# Reading a tryptophan-centred interface, one mutation at a time

The target is a PB1 domain-containing protein from Heteroscleromorpha, a group of sponges; the sequence used here may be just one domain of it. The binder is a minibinder, a small helical protein of 82 residues.

Target sequence: MSLIVKASLYGNWGRPEPLETRRFSIDQEVATSFTYLTQKLAQVFSNLEADKIIVTYADADGDKVTISTDDELTEALSQFDGTIFRIAIKSKLIANYYA

Starting binder sequence: NNISKKEKEEEEKIMRKLKRLYKKTRDAAGNILKIQKILSKKYPNMSKKKFSKMMNRIETRFMKYAKRKKEEEEGGGEEEDQ

Here is the predicted structure of the unmutated complex.
Amino acid sequence: MSLIVKASLYGNWGRPEPLETRRFSIDQEVATSFTYLTQKLAQVFSNLEADKIIVTYADADGDKVTISTDDELTEALSQFDGTIFRIAIKSKLIANYYA
Amino acid sequence: NNISKKEKEEEEKIMRKLKRLYKKTRDAAGNILKIQKILSKKYPNMSKKKFSKMMNRIETRFMKYAKRKKEEEEGGGEEEDQ
């Protein structure tokens, strides 16, 4: 049994459209591993580093909620009742947060 | 929002670089992220607001180009403006 993920990659400069959207599957036995998720995202999206990926989802209230741990991913999946798990991702941009 | 002639010339250079990268990689999103890294190093003192507006313009133009090129390769389209 597989979790179907639809991930939309955004830039940090305010455009509402994603740079790219990709769909992939994750085996249910590893679906609650945040490290596996970010490693898979780095394989699927070019020029992303797994430890630089910021993951968010929209909860039932429509709020943007960050996932950064296994527990947070498990919570997001426990509230998910559809067939496609939708996440938004960004890459941490190095130079702008030092200025 | 008007940008200077010098800024327009710089953005045209960036567009040419993005087009060259796209021909090699076919990874529009990755190329935009690479360009952001390059520009952030080139303009370390540019305000966050101005930098974001520049990136927004560049992304908008380049993604239109990339979509058109993908459609041309998939559809075999040429001379559709006849």
């Amino acid at each position: 049994m597989s979790l179907i993920v639809k991930a939309s990659l955004y830039g940090n400069w305010g455009r509402p459209e994603p740079l790219e959207t990709r769909r992939f599957s994750i085996d249910q036995e590893v679906a609650t591993s945040f490290t596996y998720l970010t490693q898979k995202l780095a394989q699927v999206f070019s020029n992303l580093e797994a430890d630089k990926i910021i993951v968010t989802y929209a909860d039932a209230d429509g709020d943007k909620v960050t996932i950064s741990t296994d527990d947070e991913l498990t919570e997001a999946l426990s509230q998910f009742d559809g067939t496609i798990f939708r996440i938004a991702i960004k890459s941490k941009l190095i130079a702008n947060y030092y200025a | 929002n008007n940008i200077s002639k010098k800024e327009k010339e710089e953005e045209e250079k960036i567009m040419r670089k993005l087009k060259r990268l796209y021909k090699k990689t076919r990874d529009a999103a990755g190329n935009i992220l690479k360009i952001q890294k390059i520009l952030s190093k080139k303009y370390p003192n540019m305000s966050k607001k101005k930098f974001s507006k520049m990136m927004n313009r560049i992304e908008t133009r380049f993604m239109k180009y990339a979509k058109r090129k993908k459609e041309e390769e998939e559809g075999g389209g040429e001379e559709e403006d006849q």

Every structure, contact and outcome below comes from computation on modelled interfaces; none has been measured in an experiment.

In the starting model, the binder's second and third helices do the work. From helix 2, Ile32 and Gln36 pack on the target's Trp13, which sits in a loop; Ile32 also reaches Leu19, Leu33 packs on Leu9 and Leu19, and Gln36 touches Leu93. Ala29 rests on Leu19 and Glu20, while the backbone of Gly30 hydrogen-bonds to Asn47. From helix 3, Ser52 and Met55 pack on Trp13, Asn56 on Arg15, and Met63 on Leu19. Glu59 forms a salt bridge with Arg15 and a hydrogen bond to Trp13, and Thr60 hydrogen-bonds to Arg15. One feature looks awkward: the binder's Asp27 hydrogen-bonds to Ser46 but lies near Glu20, which is also negative.

Each step mutates the best design so far, called the incumbent, and is compared with it.

## p.Arg16Lys and p.Glu73Asp

Do conservative swaps away from the interface matter? Arg16 is in helix 1 and Glu73 in helix 3, and neither has a lasting contact with the target. Both mutations keep the charge.

Result: computed binding is about level, and the starting design remains the incumbent. Lys16 and Asp73 still touch nothing on the target. The unmutated Lys48 now packs on the target's Tyr98, with no clear benefit. Keeping the charge at sites without contacts probably leaves little to change.

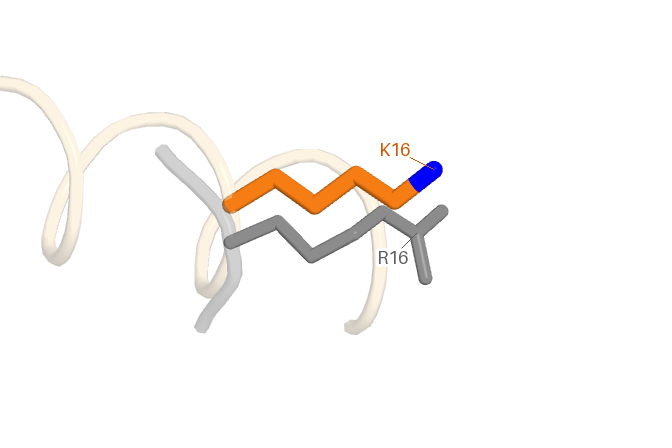
Close-up of p.Arg16Lys, with the old side chain in gray and the new one in orange; no target residue, which would be blue, is close enough to be drawn. Throughout, dashed lines are the polar contacts of just the one model drawn; the text counts only contacts that most of the models share.

## p.Asn45Gly

Can the loop between helices 2 and 3 accept glycine? Asn45 sits in that loop without a stable target contact, and the mutation removes its side chain.

Result: the mutation is predicted to be tolerated, with no real gain, so the incumbent stays. Gly45 makes no lasting contact either. The likely reason is that the lost side chain was not contributing to the interface.

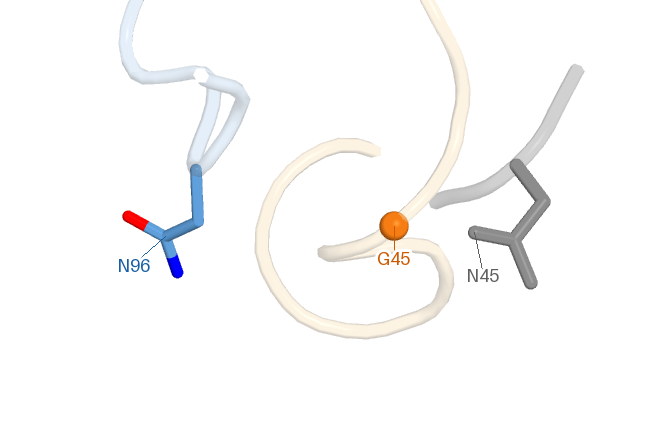
Close-up of p.Asn45Gly, with the target's Asn96.

## p.Ala29Gly

How much can one methyl group matter? Ala29, in helix 2, packs on the target's Leu19 and Glu20. Glycine takes that methyl away.

Result: predicted binding is weaker, and the incumbent is kept. The model does not place the mutated binder confidently, so its new contacts cannot be read. A plausible cause is the loss of the small packing surface, perhaps along with glycine's extra flexibility in a helix.

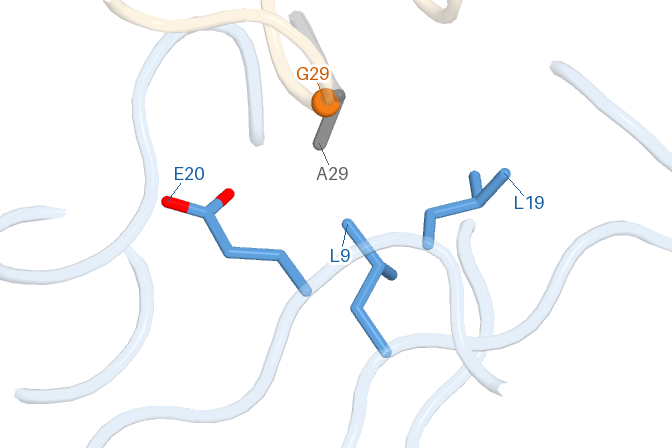
Close-up of p.Ala29Gly, with the target's Leu9, Leu19 and Glu20.

## p.Ser52Met

Would a longer, greasier side chain make better use of Trp13? Ser52, in helix 3, packs on that tryptophan with a small polar side chain. Methionine offers much more surface.

Result: the modelled interface neither improves nor deteriorates noticeably, and the incumbent stands. Met52 packs on Asn12, Trp13 and Ile94, but the binder shifts. Leu33 moves from Leu19 to Asn47, while Ile32 and Gln36 lose their packing on Trp13. Glu59 gains a hydrogen bond to the backbone of Asn12. The added packing is probably offset by what is lost elsewhere.

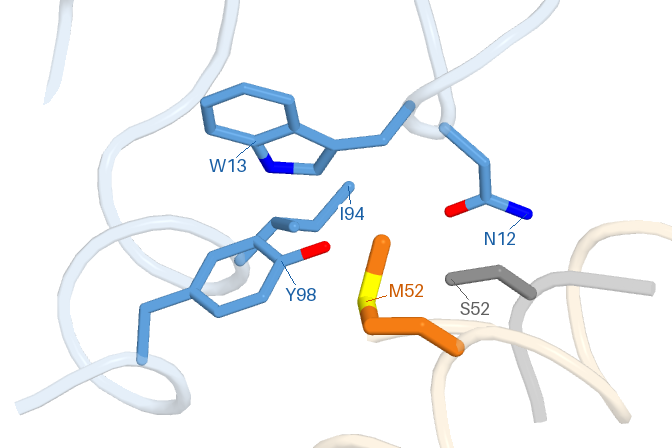
Close-up of p.Ser52Met, with the target's Asn12, Trp13, Ile94 and Tyr98.

## p.Pro44Lys and p.Ser52Glu

What happens if position 52 becomes charged while the loop changes too? Pro44, in the loop, has no stable target contact; Ser52 packs on Trp13. The mutations bring in a positive and a negative side chain.

Result: predicted binding is much stronger, and the double mutant becomes the incumbent. Glu52 still packs on Trp13, and Lys44 just reaches Tyr97. The binder shifts again: Gln36 gains hydrogen bonds to Asn12 and Trp13, and Leu33 packs on Asn47. In exchange, Ile32 loses Trp13, Leu33 loses Leu19 and Asn56 loses Arg15. The new polar contacts may help, but this step cannot divide the credit between the mutations.

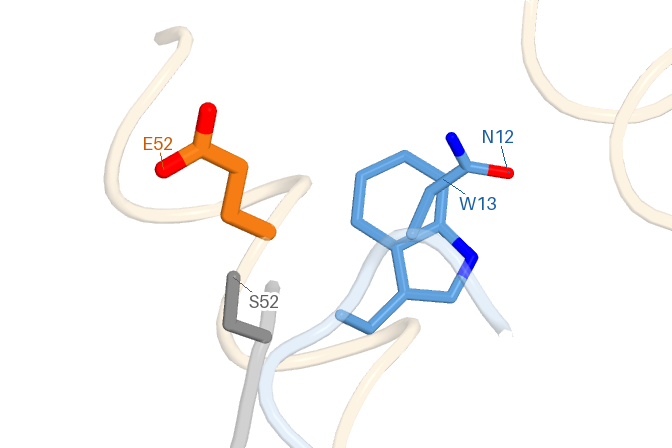
Close-up of p.Ser52Glu, with the target's Asn12 and Trp13.

## p.Ser40Val

Is there room for a greasy side chain late in helix 2? Ser40 makes no lasting contact with the target. Valine is slightly larger and nonpolar.

Result: the modelled interface improves, and p.Ser40Val joins p.Pro44Lys and p.Ser52Glu in the new incumbent. Val40 packs on Trp13. A nonpolar side chain probably suits this aromatic neighbour better than serine's hydroxyl.

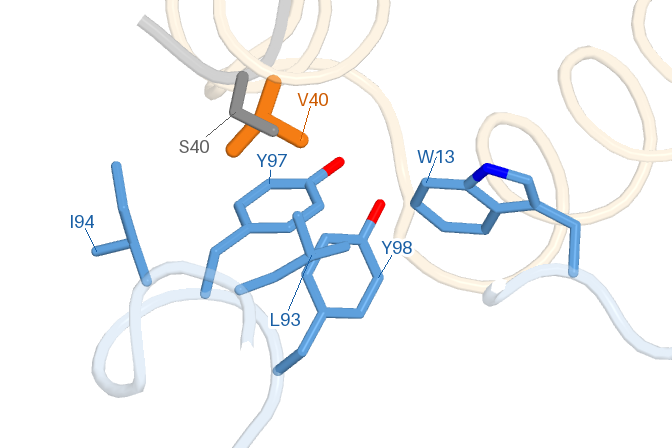
Close-up of p.Ser40Val, with the target's Trp13, Leu93, Ile94, Tyr97 and Tyr98.

## p.Met55Lys and p.Glu59Tyr

Can helix 3 trade its nonpolar and acidic contacts for a basic and an aromatic one? Met55 packs on Trp13. Glu59 packs on Arg15 and Leu19 and forms a salt bridge with Arg15.

Result: the pair is predicted to be highly damaging, and the incumbent stays. No reliable placement comes out of the model, so neither new side chain can be assigned contacts. Losing the negative partner of Arg15 is a likely part of the problem, though the step does not separate the two mutations.

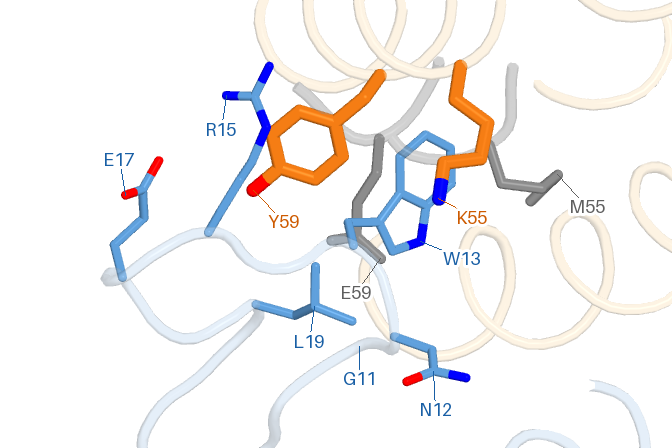
Close-up of p.Met55Lys and p.Glu59Tyr, with the target's Gly11, Asn12, Trp13, Arg15, Glu17 and Leu19.

## p.Met55Trp

Would an aromatic residue at position 55 pair well with the target's own tryptophan? Met55 packs on Trp13 with a long, flexible side chain. Tryptophan is bulkier and more rigid.

Result: computed binding goes down sharply, leaving the incumbent in place. Trp55 has no stable contact with the target. Asn56 picks up packing on Trp13, but Val40 loses its own, Gln36 loses its hydrogen bond to Trp13, and Ile32 no longer packs on Leu19. The larger side chain probably does not fit the space methionine fills.

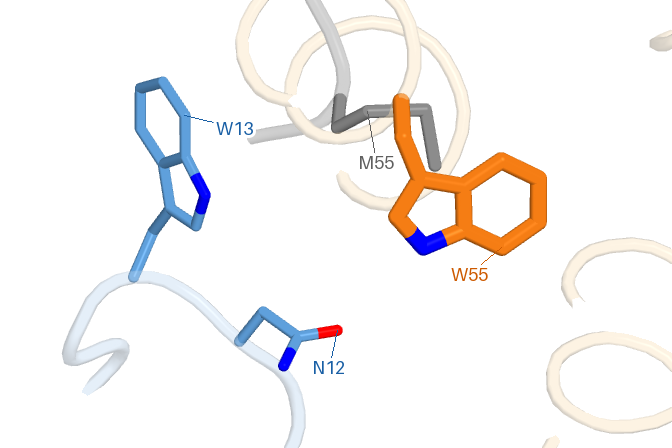
Close-up of p.Met55Trp, with the target's Asn12 and Trp13.

## p.Lys48Glu

Does the sign of the charge matter at the rim? Lys48, near the start of helix 3, makes only marginal contact with the target's Tyr97. Glutamate reverses its charge.

Result: this version is less likely to bind, by the model, and the incumbent holds. Glu48 makes an equally slight contact, now with Tyr98. Such small changes do not explain the drop; an effect of the reversed charge is possible, but no charged partner is seen.

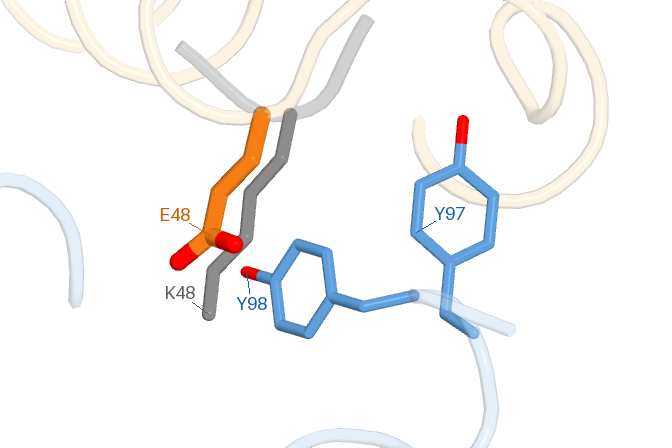
Close-up of p.Lys48Glu, with the target's Tyr97 and Tyr98.

## p.Lys48Glu and p.Glu52Asp

What if the same charge reversal is joined by a shorter acid at position 52? Lys48 only grazes Tyr97, while Glu52 packs on Trp13. Aspartate keeps the negative charge of Glu52 on a shorter side chain.

Result: the modelled interface deteriorates badly, and the incumbent is unchanged. Glu48 has no lasting contact, while Asp52 still packs on Trp13. The shorter reach of aspartate may contribute, but the surviving contact does not show how, and the mutations were made together.

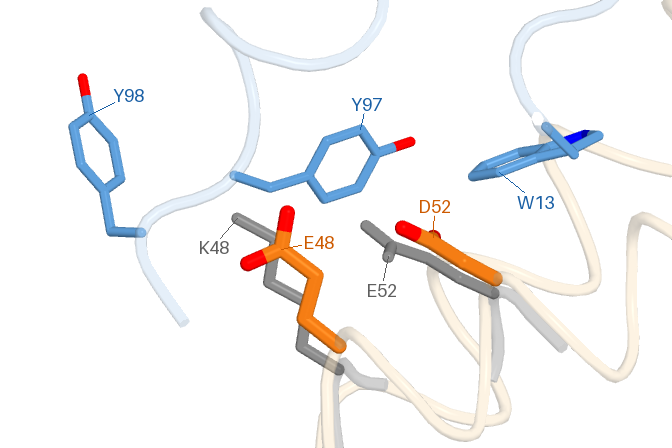
Close-up of p.Lys48Glu and p.Glu52Asp, with the target's Trp13, Tyr97 and Tyr98.

## p.Glu52Asn

Does position 52 need a charge, or merely a polar group? Glu52 packs on Trp13. Asparagine is polar but neutral, and shorter.

Result: predicted binding is far weaker, so the incumbent remains. Asn52 packs on Trp13 and even hydrogen-bonds to it. Elsewhere, Gln36 loses its hydrogen bonds to Asn12 and Trp13, and Thr60 loses the one to Arg15. The local contact is not enough, it seems, once the charge and length of glutamate are gone and neighbouring polar contacts fail.

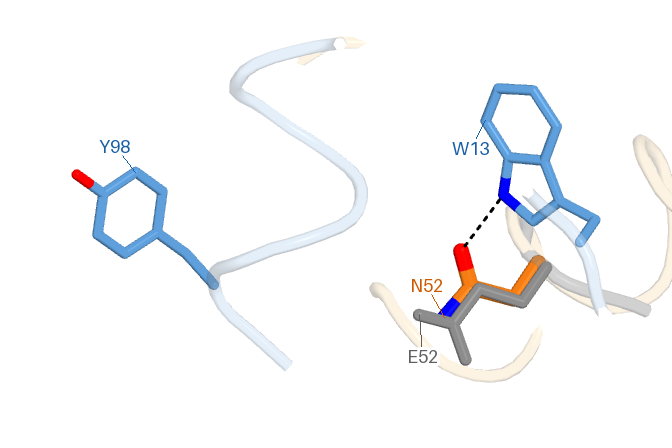
Close-up of p.Glu52Asn, with the target's Trp13 and Tyr98.

## p.Met46Leu and p.Glu59Gln

Can Glu59 lose its charge but keep its shape? Glu59 packs on Arg15 and Leu19 and has a salt bridge with Arg15; glutamine is similar in size but neutral. In the loop, Met46 hydrogen-bonds to Tyr97 through its backbone, and leucine replaces it.

Result: the combination is predicted to be severely damaging, and the incumbent stays. Gln59 keeps its packing and hydrogen-bonds to Trp13, but cannot form the salt bridge. Leu46 loses its lasting contact, Gln36 its hydrogen bonds and Val40 its packing on Trp13. Ile32 regains Trp13, and Asn56 regains Arg15, adding a backbone hydrogen bond to it. The missing charge opposite Arg15 is a likely factor, but the effects are not separated.

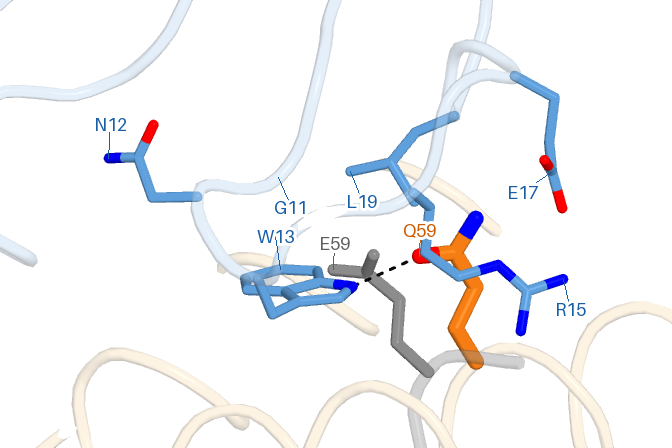
Close-up of p.Glu59Gln, with the target's Gly11, Asn12, Trp13, Arg15, Glu17 and Leu19.

## p.Gln36Leu and p.Lys48Phe

Would more greasy surface serve this site better? Gln36 packs on Trp13 and Leu93 and hydrogen-bonds to Asn12 and Trp13. Lys48 makes a marginal contact with Tyr97. Both become nonpolar.

Result: computed binding falls steeply, and the incumbent is retained. The model settles on no trustworthy placement, so there are no new contacts to interpret. Leucine cannot replace glutamine's side-chain hydrogen bonds, which probably hurts; the share due to Phe48 is unknown.

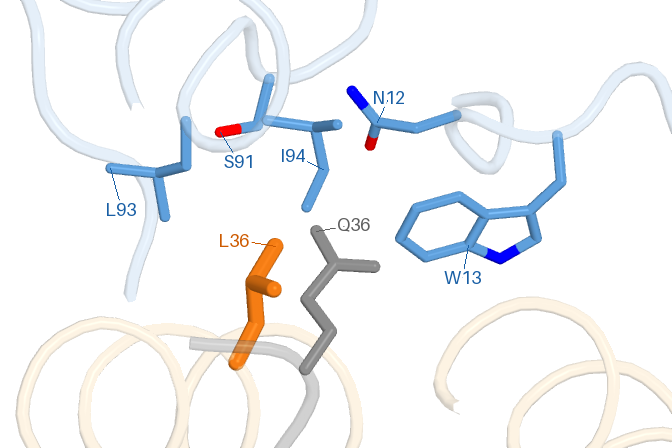
Close-up of p.Gln36Leu, with the target's Asn12, Trp13, Ser91, Leu93 and Ile94.

## p.Glu59Pro

What does proline do in the middle of helix 3? Glu59 holds the salt bridge with Arg15 and packs on Arg15 and Leu19. Proline has no charge and fits poorly inside helices.

Result: the mutation is predicted to be very damaging, and the incumbent survives. The binder's placement becomes too uncertain to list contacts. Loss of the negative charge and disturbance of the helix are both plausible causes.

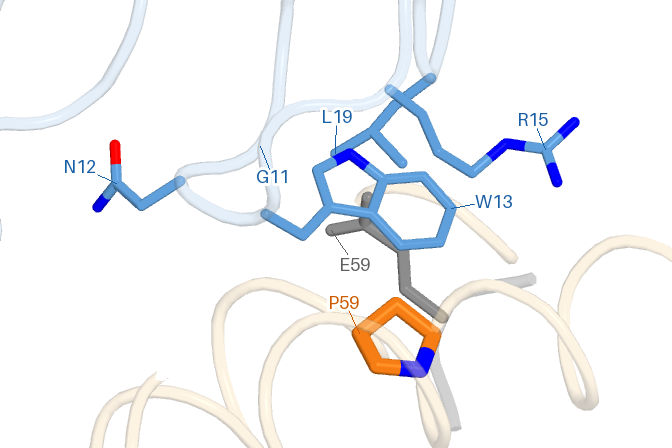
Close-up of p.Glu59Pro, with the target's Gly11, Asn12, Trp13, Arg15 and Leu19.

## p.Lys44Ser

Does the loop lysine need its charge? Lys44 makes a slight contact with Tyr97. Serine is smaller and neutral.

Result: by the model, binding is essentially unchanged, and the incumbent keeps lysine. Ser44 has the same slight contact with Tyr97. Neither the charge nor the length of Lys44 appears important here.

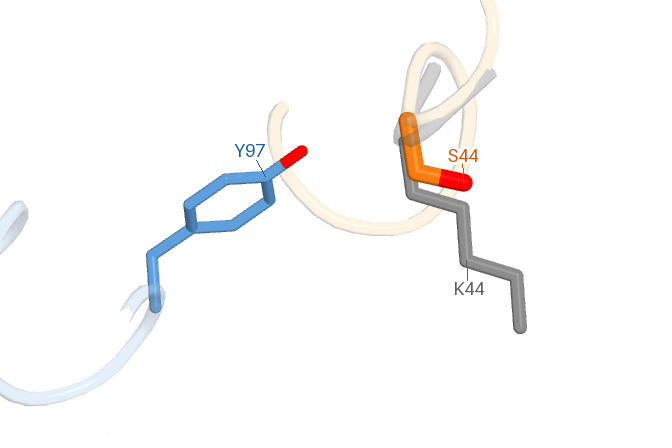
Close-up of p.Lys44Ser, with the target's Tyr97.

## p.Gly30Phe

Can an aromatic side chain improve on a bare backbone contact? Gly30, in helix 2, hydrogen-bonds to Asn47 through its backbone. Phenylalanine adds a large ring.

Result: the modelled interface is far worse, and the incumbent stays. Phe30 packs on Asn47, but the backbone hydrogen bond is gone. Asp27 also loses Ser46, Ile32 loses Leu19 and Val40 loses Trp13, while Asn56 gains packing on Trp13. The ring is probably too bulky for this close approach.

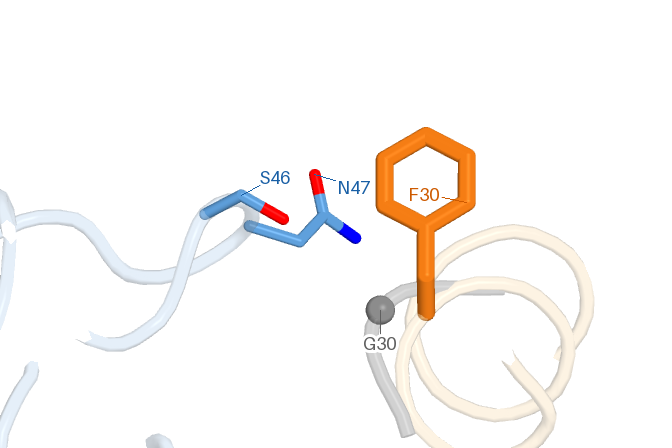
Close-up of p.Gly30Phe, with the target's Ser46 and Asn47.

## p.Lys37Ala and p.Phe51Tyr

How do a trimmed lysine and an added hydroxyl fare together? In helix 2, Lys37 forms a salt bridge with Glu49, and its side chain hydrogen-bonds to the backbone of Asn47. In helix 3, Phe51 packs on Trp13 and Tyr97.

Result: the pair is much less likely to bind, by the model, and the incumbent remains. Ala37 only brushes Leu93, and Tyr51 keeps Trp13 but loses Tyr97. Gln36 also loses its hydrogen bond to Trp13. Alanine cannot replace lysine's charge, a probable part of the loss, but Tyr51 may contribute too.

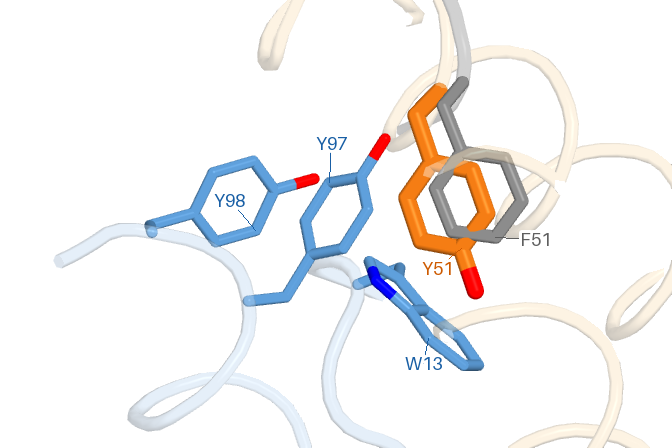
Close-up of p.Phe51Tyr, with the target's Trp13, Tyr97 and Tyr98.

## p.Lys41Met

Can a lysine without a partner become nonpolar? Lys41, in helix 2, has no lasting target contact. Methionine is of similar length but uncharged.

Result: the mutation is predicted to be tolerated without a real advantage, and the incumbent is unchanged. Met41 finds no stable contact either, which fits the flat outcome.

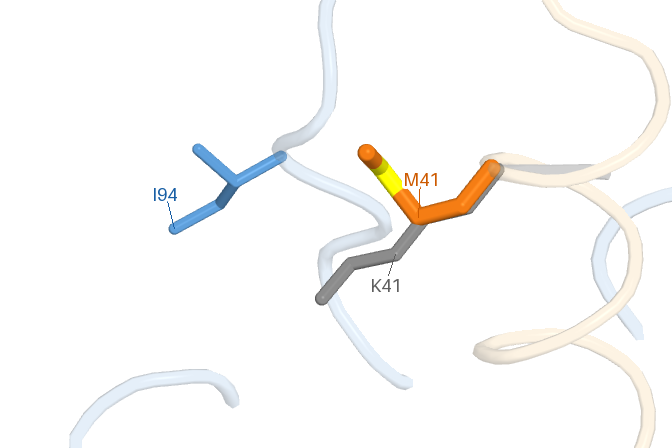
Close-up of p.Lys41Met, with the target's Ile94.

## The overall best design

The best design carries p.Ser40Val, p.Pro44Lys and p.Ser52Glu. Its predicted binding is far stronger than that of the starting design, and the model is confident in its interface.

Final binder sequence: NNISKKEKEEEEKIMRKLKRLYKKTRDAAGNILKIQKILVKKYKNMSKKKFEKMMNRIETRFMKYAKRKKEEEEGGGEEEDQ

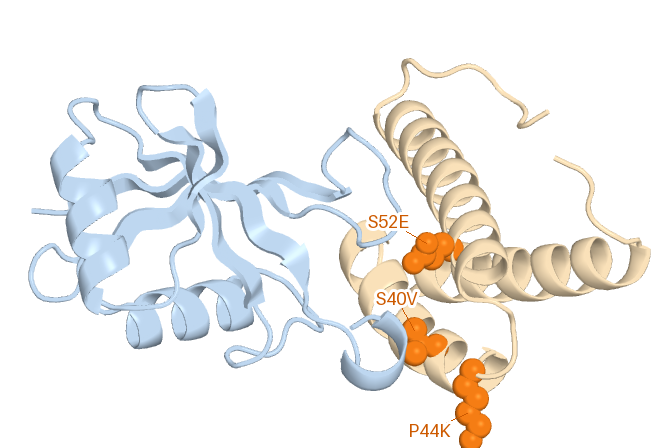
The whole final complex, with the target in pale blue, the binder in pale orange, and the side chains that differ from the start as orange spheres.

## What this target wants from a binder

The predictions favor a binder that surrounds Trp13 with a mix of nonpolar and polar side chains. Valine at position 40 and methionine at 55 supply nonpolar packing; tryptophan at 55 is predicted to be far worse. Position 52 favors glutamate: serine belongs to the weaker start, methionine brings no gain there, and asparagine loses heavily later. Aspartate also does badly, though only alongside p.Lys48Glu. More contact with Trp13 is therefore no guarantee of stronger predicted binding.

Opposite Arg15, the favored side chain is glutamate at 59. Every replacement tried there removes the charge and fares far worse, although only proline is tested alone. Near Asn47 and Glu49, lysine at 37 has a clear electrostatic role, and glutamine at 36 offers hydrogen bonds to Asn12 and Trp13. Both look worth keeping, as does phenylalanine at 51, but their mutations were tested only in pairs.

Where helix 2 comes close to the target, small residues are favored: alanine rather than glycine at 29, and glycine rather than phenylalanine at 30. At 48, lysine is preferred to glutamate, for reasons the contacts leave open. Positions 41 and 45 tolerate the changes tried, and 44 accepts lysine or serine equally; whether replacing its original proline helps was never isolated. Asp27, close to the like-charged Glu20, remains an untested question.